# Side-chain changes in a minibinder against a CPXCG motif-containing cysteine-rich protein

The target was a bacterial CPXCG motif-containing cysteine-rich protein.

Target sequence: MCDVTFATLETVDTAPVICPSCFEEFHVPLPPLAEVPSEVDYDCEVCCRPMVINFEVEGDDITAFARSIHD

Starting binder sequence: MSLEEAIRLLREEARSRKEIDMISRRYLKSLVPGASARLRRELMRAFNRIVYIIRANRGSLARAIDESIEVLREIHALAEADAAAG

Predicted starting complex, target first:
Amino acid sequence: MCDVTFATLETVDTAPVICPSCFEEFHVPLPPLAEVPSEVDYDCEVCCRPMVINFEVEGDDITAFARSIHD
Amino acid sequence: MSLEEAIRLLREEARSRKEIDMISRRYLKSLVPGASARLRRELMRAFNRIVYIIRANRGSLARAIDESIEVLREIHALAEADAAAG
């Protein structure tokens, strides 16, 4: 399997992340495996407060965790 | 959700680090109604600690569960103190 056609941007699964400020869950698109581990700034879709999402490789999968930029 | 229910879910139903994350969120969110600004800050800090624990224990789900439970116990005590104070 090539890394191009099966990982079209629309076919990549999303991961749930939890806002560290309001604790609401939402889903973000997963980055390509080649770019992981990575860290992105993101604004919560519910409370609009900023967060940082860390993407980590776990075996062949990508796991996402959100943390507050404050404290 | 009660602390005892959260602990049961973590011990009996969490099968991945992501599930620890999501169960912990459910418990912490349940403490938000009526919480003071101080307690809300402590809830955010507790959640950040849980994320740190999950990321630090990639190879041991059981350890991640046990350490996360301890964080939930600490925040429960803070929530009880917050309710008593005002």

All structures and shifts in binding described here were predicted by computation, and none was measured.

## 1. Asp21→Gln and Arg55→Leu

With Asp21→Gln and Arg55→Leu in the starting binder, computed binding went up. Gln21, in helix 2, lay against target Phe65 as the aspartate had. In helix 3, Leu55 still packed against target Asn54 and Glu56, giving up the arginine's polar bonds to them and its contact with Phe65. It also removed a positive charge near target Arg67, which now formed a hydrogen bond with binder Tyr52. Relief of that repulsion may have helped, although neither change was tested alone. This variant became the working design.

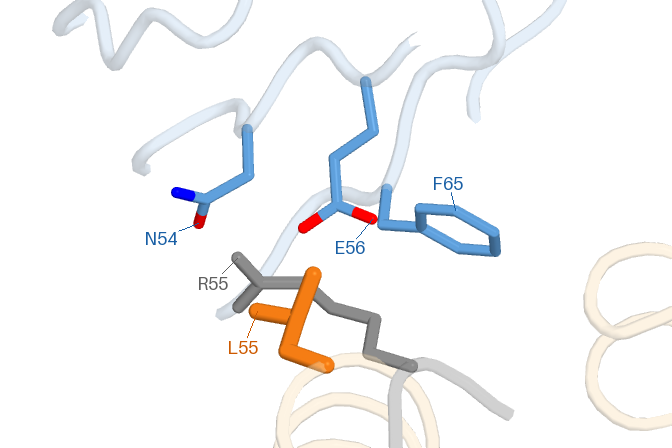
Binder Arg55→Leu beside target Asn54, Glu56 and Phe65, with the old side chain gray, the new one orange and target residues blue. These views use one predicted model apiece and draw its polar contacts as dashes; some don't hold up in repeat predictions, and the text doesn't count them.

## 2. Lys18→Tyr and Asn48→Gln

Lys18→Tyr with Asn48→Gln was expected to give a weaker binder. Lys18 had hydrogen-bonded to the target backbone at Pro16 and Ala64, whereas the tyrosine only rested against Pro16. Gln48 kept the bond to the backbone of target Ser68 but left Arg67, which also lost its bond to binder Tyr52. Either loss could have contributed.

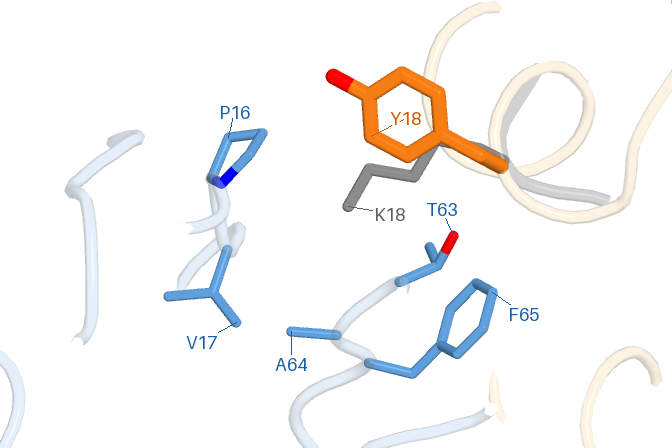
Binder Lys18→Tyr near target Pro16, Thr63 and Ala64.

## 3. Arg25→Phe and Leu55→Gln

Computed binding went down sharply after Arg25→Phe and Leu55→Gln. Phe25 still reached target Ile18, but lost the arginine's packing against Phe23 and its hydrogen bond to that residue's backbone. Binder Leu28 also parted from Phe23. Gln55 traded packing on target Asn54 and Glu56 for a hydrogen bond to Glu56, apparently too little to offset the loosened contacts.

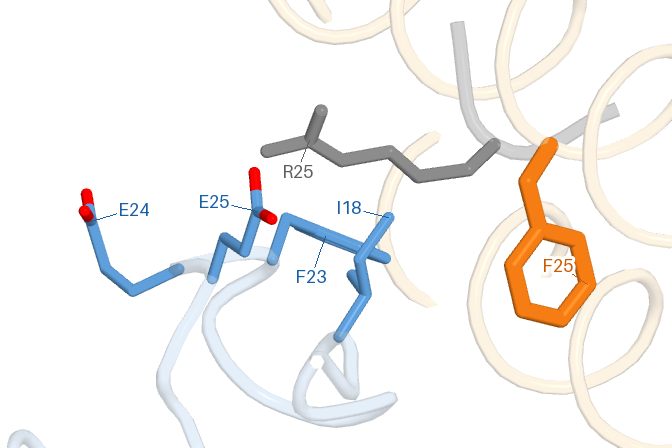
Binder Arg25→Phe with target Ile18, Phe23, Glu24 and Glu25.

## 4. Leu43→Phe and Arg45→Met

The variant carrying Leu43→Phe and Arg45→Met was expected to be a much weaker binder. These helix 3 positions had touched target Phe23 and Asp71, respectively. No reliable complex was obtained, so crowding by the new ring and loss of a positive charge near Asp71 remained only possible causes.

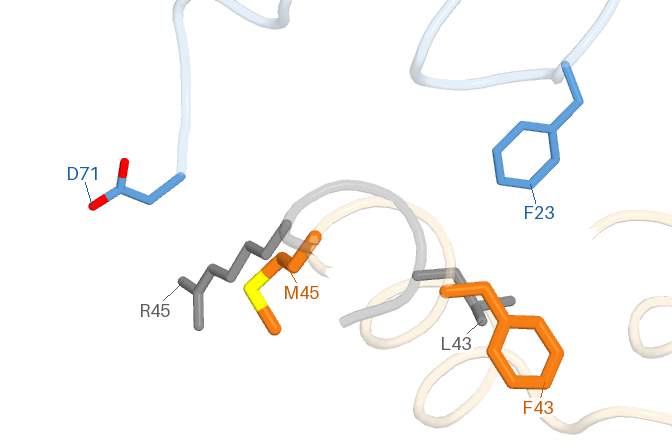
Binder Leu43→Phe and Arg45→Met with target Phe23 and Asp71.

## 5. Lys29→Tyr and Tyr52→Gln

Lys29→Tyr and Tyr52→Gln together lowered computed binding. Tyr29 stayed against target Phe23 but could not replace the lysine's salt bridge to Glu24. Gln52 gave up both packing and hydrogen bonding with target Arg67 and only grazed Asp71. Each change thus removed an interaction with a charged target residue, a plausible source of the decline.

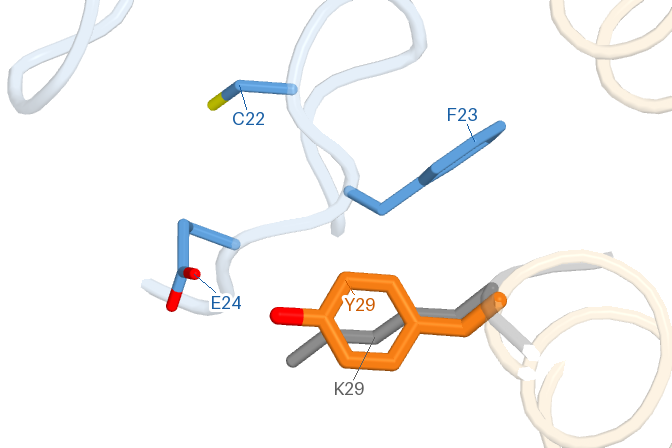
Binder Lys29→Tyr beside target Cys22, Phe23 and Glu24.

## 6. Leu55→Asn and Arg58→Trp

When Leu55→Asn was combined with Arg58→Trp, computed binding fell steeply. Leu55 had covered target Asn54 and Glu56, while binder Arg58, in a loop, had only brushed target Glu56 and Val57. The variant could not be placed with confidence. Asparagine is more polar than leucine and less suited to a helix, but its effect could not be separated from that of the bulky tryptophan.

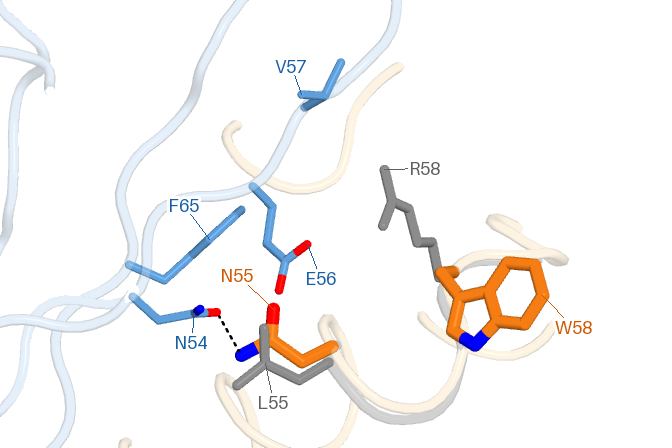
Binder Leu55→Asn and Arg58→Trp with target Asn54, Glu56 and Val57.

## 7. Arg17→His and Lys18→Met

Arg17→His and Lys18→Met left computed binding about level. His17 exchanged a salt bridge with target Glu56 for hydrogen bonding and packing with Glu58. Met18 lost the lysine's bonds to the target backbone but still touched Thr63, and binder Gln21 and Met22 gained contacts with target Ile18 and Pro16. Gains and losses seemed to cancel, and the working design was retained.

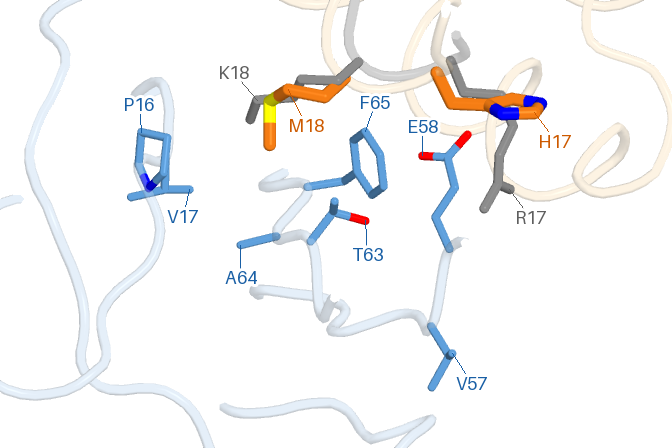
Binder Arg17→His and Lys18→Met near target Pro16, Glu58 and Thr63.

## 8. Leu43→Trp and Arg45→Phe

This step introduced Leu43→Trp and Arg45→Phe, and a weaker binder was expected. Despite its size, Trp43 scarcely reached target Phe23, and binder Leu28 lost contact with the same ring. Phe45 found no lasting partner to replace target Asp71. The cluster around Phe23 may have needed a good fit more than extra hydrophobic bulk.

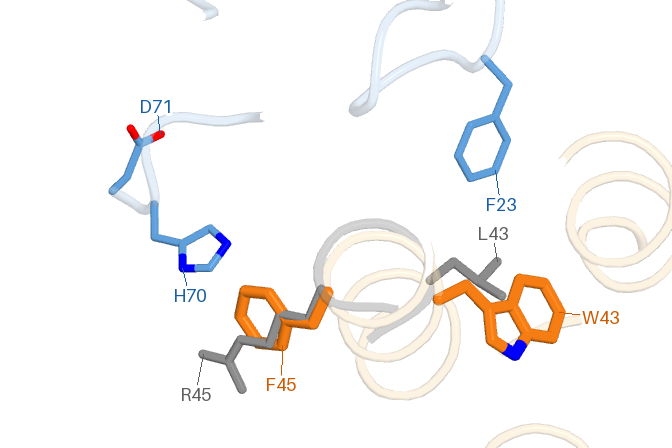
Binder Leu43→Trp and Arg45→Phe with target Phe23, His70 and Asp71.

## 9. Lys18→Met and Arg25→Ile

With Lys18→Met and Arg25→Ile, computed binding hardly moved. Both positions lost hydrogen bonds to the target backbone but kept their packing, Met18 on target Thr63 and Ile25 on Ile18 and Phe23. Binder Lys29 took over the bond to the Phe23 backbone, which may have compensated. Neither change was carried forward.

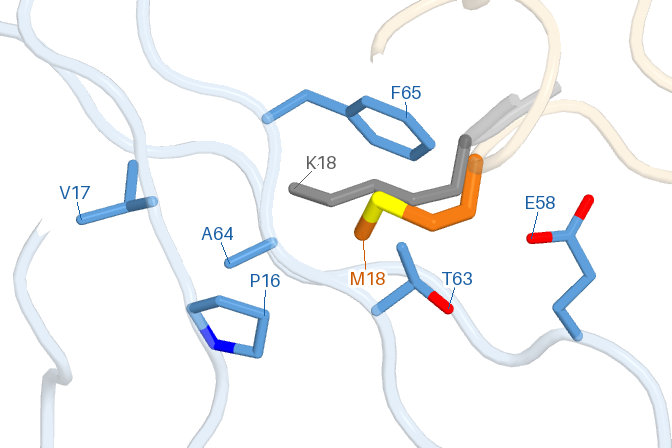
Binder Lys18→Met among target Pro16, Glu58, Thr63 and Ala64.

## 10. Lys29→His and Val51→Leu

Lys29→His paired with Val51→Leu was expected to make a far weaker binder. Lys29 had packed on target Phe23 and paired with Glu24, and Val51 had lightly touched target Phe65, Ala66 and Arg67. A mostly neutral histidine would probably forfeit the salt bridge, and leucine might crowd the strand, but there was no dependable model to confirm either.

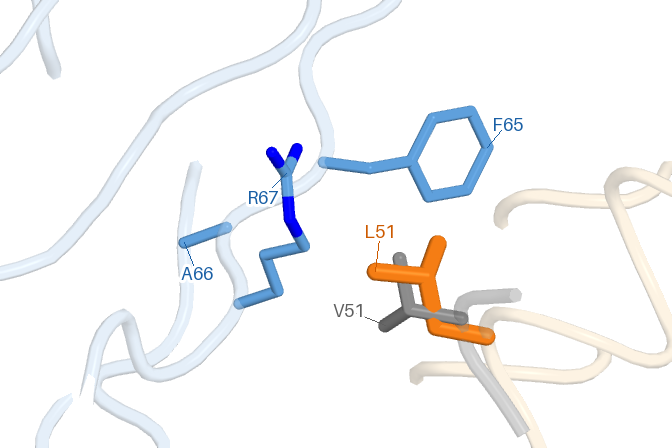
Binder Val51→Leu with target Phe65, Ala66 and Arg67.

## 11. Arg17→Met and Met44→Thr

After Arg17→Met and Met44→Thr, computed binding rose. Met17 gave up the salt bridge to target Glu56, packed against Glu58 and Phe65, and bonded to Glu58 through its own backbone. Thr44 left target Ser68 but stayed on Pro20 and added a hydrogen bond to its backbone, which a methionine side chain cannot donate. Binder Val51 also settled onto Phe65, while binder Lys18 lost its bond to target Pro16 and gained a backbone bond to Glu58. Better cover of Phe65, the anchor at Pro20, or both may have been responsible. The pair entered the working design.

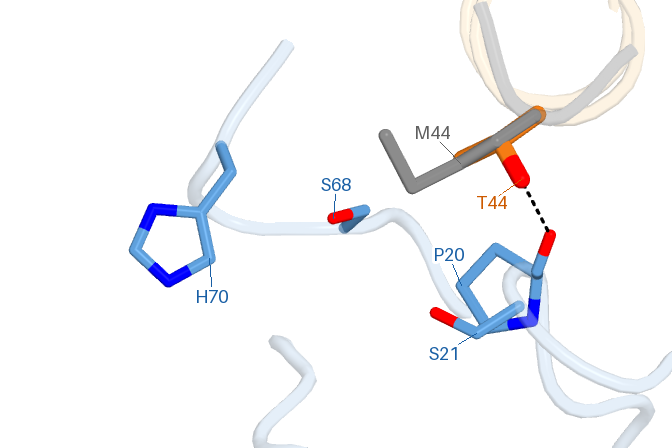
Binder Met44→Thr near target Pro20, Ser21 and Ser68.

## 12. Gln21→Asp and Thr44→Met

Gln21→Asp and Thr44→Met restored two starting residues, and computed binding dropped markedly. Asp21 still lay on target Phe65. Met44 regained target Ser68 but lost the hydrogen bond to Pro20. Elsewhere, binder Met17 left Phe65 and binder Arg25 switched its bond from the backbone of target Phe23 to that of Ala66, suggesting a disturbance beyond the changed sites.

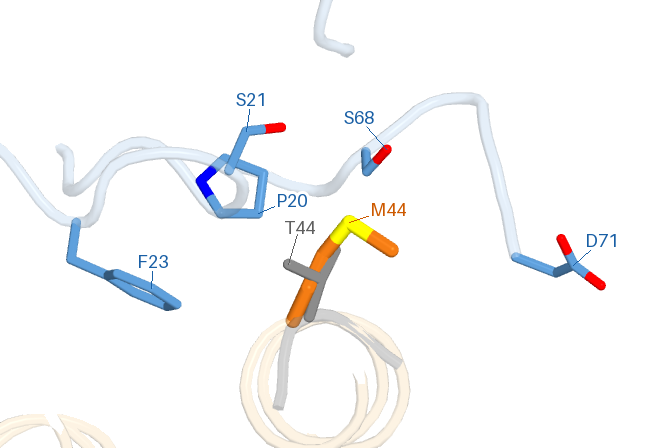
Binder Thr44→Met with target Pro20, Ser21, Phe23 and Ser68.

## 13. Gln21→Asp and Arg25→Ser

The combination of Gln21→Asp and Arg25→Ser was expected to bind about as well as the working design, which was kept. Asp21 remained on target Phe65, and Ser25 touched Ile18 but no longer Phe23. Binder Lys18 bonded to the backbone of target Pro16 and Ala64, perhaps making up the difference. Tolerance of Asp21 here pointed to Thr44→Met as the likelier cause of the drop in step 12.

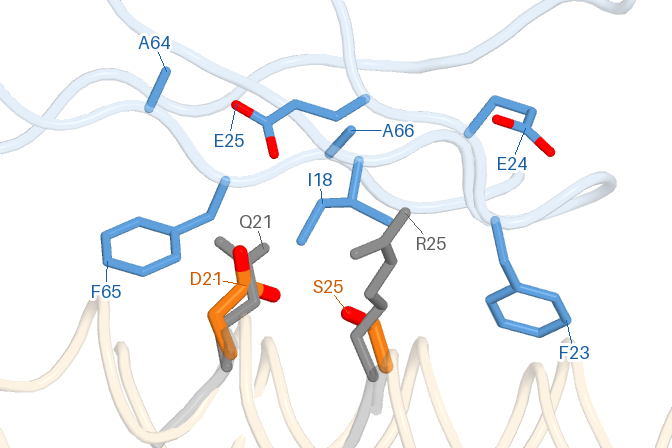
Binder Gln21→Asp and Arg25→Ser with target Ile18, Phe23 and Phe65.

## 14. Met17→Arg and Phe47→Ser

Met17→Arg and Phe47→Ser sent computed binding far down. Arg17 formed salt bridges with target Glu56 and Glu58 but no longer covered Phe65. Binder Phe47 had spanned target Ile18, Pro20 and Phe23, and the small, polar serine fell short of Ile18. The new charge pairs apparently could not make up for the lost nonpolar packing.

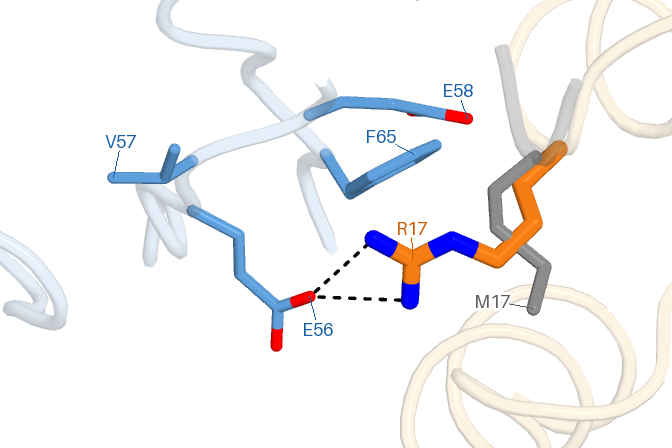
Binder Met17→Arg beside target Glu56, Glu58 and Phe65.

## 15. Met22→Gln and Asn48→Thr

The variant with Met22→Gln and Asn48→Thr was expected to be a stronger binder and became the working design. Gln22 only skimmed target Ile18 and Glu25, where methionine had packed on Ile18. Thr48 kept the contact with target Arg67 and the bond to the Ser68 backbone. The changed residues' own contacts did not explain the gain. It may have come through their neighbours, since binder Gln21 now reached Ile18 and binder Val51 reached Arg67.

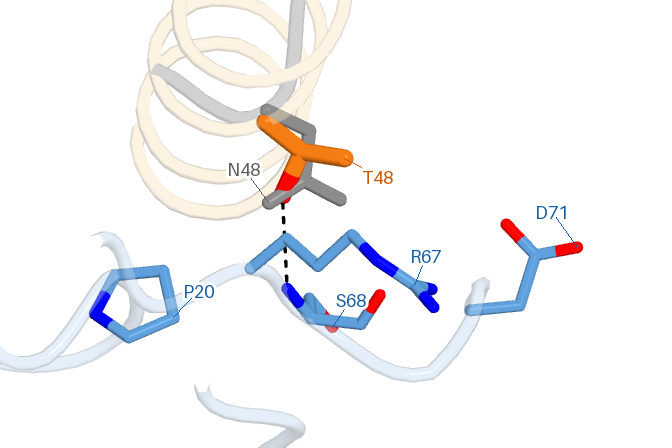
Binder Asn48→Thr near target Pro20, Arg67 and Ser68.

## 16. Lys18→Glu and Thr48→Asn

Lys18→Glu with Thr48→Asn produced a large fall in computed binding, and no bound arrangement could be trusted. Lys18 had touched target Thr63 and bonded through its backbone to Glu58, so glutamate would have brought like charges together. This was the likelier culprit, because Asn48 had engaged target Arg67 and Ser68 in earlier working designs, much as Thr48 did.

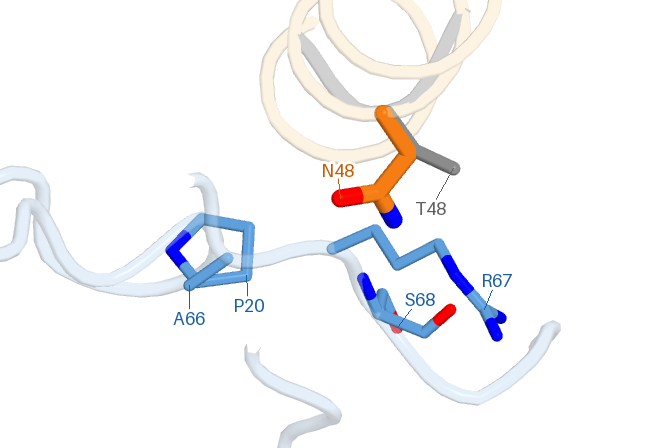
Binder Thr48→Asn, overlaid on the earlier design's pose, with target Arg67 and Ser68.

## 17. Met17→Arg and Phe47→Ile

For Met17→Arg with Phe47→Ile, the expectation was a much weaker binder. Arg17 paired with target Glu58 but lost the backbone bond to it and the packing on Phe65. Ile47 kept target Pro20 and Phe23 and, like serine, missed Ile18. The reach of the phenyl ring may therefore have mattered, although both replacements came with Arg17.

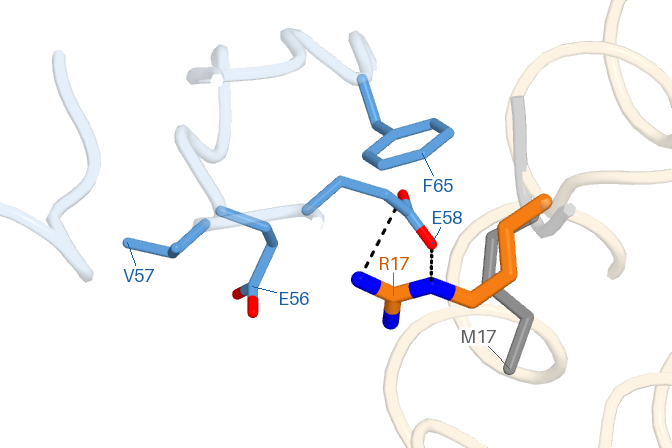
Binder Met17→Arg with target Glu56, Val57, Glu58 and Phe65.

## 18. Thr44→Leu and Arg58→His

Following Thr44→Leu and Arg58→His, computed binding went down substantially. Leu44 lay against target Ser21 and Ser68, without the threonine's packing and hydrogen bond at Pro20. His58 lost the salt bridge that binder Arg58 by then made with target Glu56. The result agreed with step 12 in suggesting a role for the Thr44 hydroxyl, though the lost charge may also have counted.

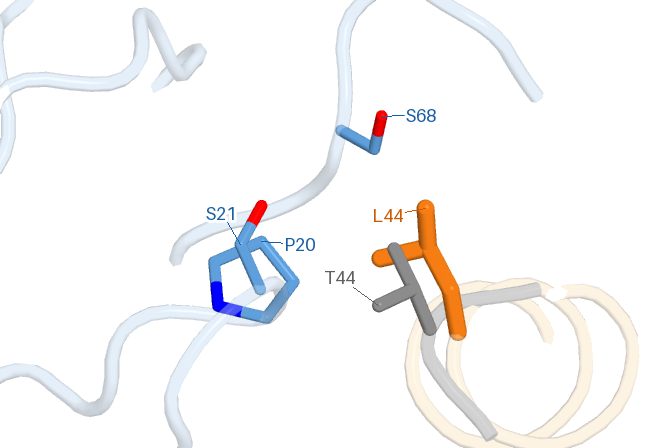
Binder Thr44→Leu beside target Pro20, Ser21 and Ser68.

## 19. Leu43→Pro and Leu55→Ile

Leu43→Pro and Leu55→Ile were expected to weaken binding greatly, and the binder's position was left uncertain. Leu43 had packed on target Phe23, and Leu55 on target Asn54 and Glu56. Proline lacks the backbone hydrogen that a helix relies on and probably distorted helix 3, though a cost from the β-branched isoleucine could not be excluded.

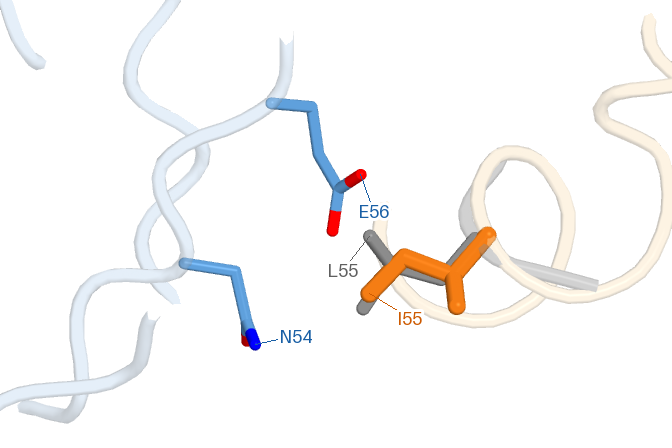
Binder Leu55→Ile, overlaid on the earlier design's pose, with target Asn54 and Glu56.

## The resulting design and what the target favored

The best design was that of step 15, carrying Arg17→Met, Asp21→Gln, Met22→Gln, Met44→Thr, Asn48→Thr and Arg55→Leu. Its interface was modelled with confidence, and it was expected to be a far stronger binder than the starting design.

Final binder sequence: MSLEEAIRLLREEARSMKEIQQISRRYLKSLVPGASARLRRELTRAFTRIVYIILANRGSLARAIDESIEVLREIHALAEADAAAG

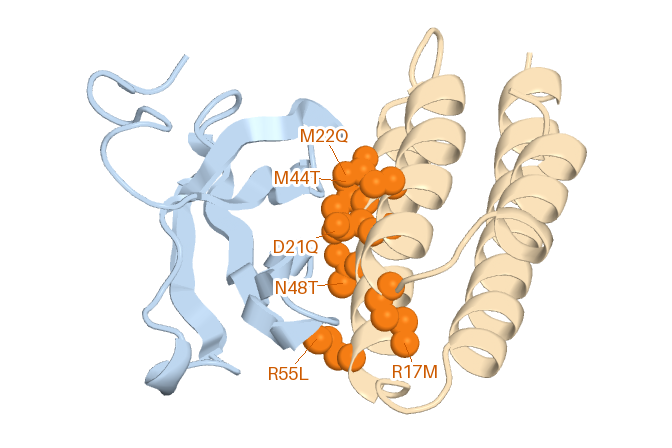
The whole final complex, with the target pale blue, the binder pale orange and side chains that differ from the start as orange spheres.

The predictions favored close packing of helices 2 and 3 around two exposed target rings. Target Phe23 was surrounded by binder Arg25, Leu28, Lys29, Val32, Leu43 and Phe47, the last also reaching target Ile18 and Pro20. Target Phe65 was covered by binder Met17, Gln21, Val51 and Ile54. Methionine at binder position 17 and leucine at 55 belonged to better variants than arginine did, despite the acidic target residues nearby.

Around this core, the predictions favored well-placed polar groups. Threonines at binder positions 44 and 48 bonded to the target backbone at Pro20 and Ser68, and binder Tyr52 engaged target Arg67. Binder Lys29, Arg45 and Arg58 paired with target Glu24, Asp71 and Glu56, respectively. Binder positions 18 and 25 allowed some latitude, with methionine tolerated at the former and isoleucine or serine at the latter.

Because every step combined two changes, preferences at single positions remained inferences. Within that limit, the predictions argued against giving the binder glutamate or tyrosine at 18, phenylalanine at 25, an aromatic residue or proline at 43, a larger nonpolar residue at 44, a smaller residue at 47 or a polar amide at 55, and against removing its positive charges at 29, 45 and 58.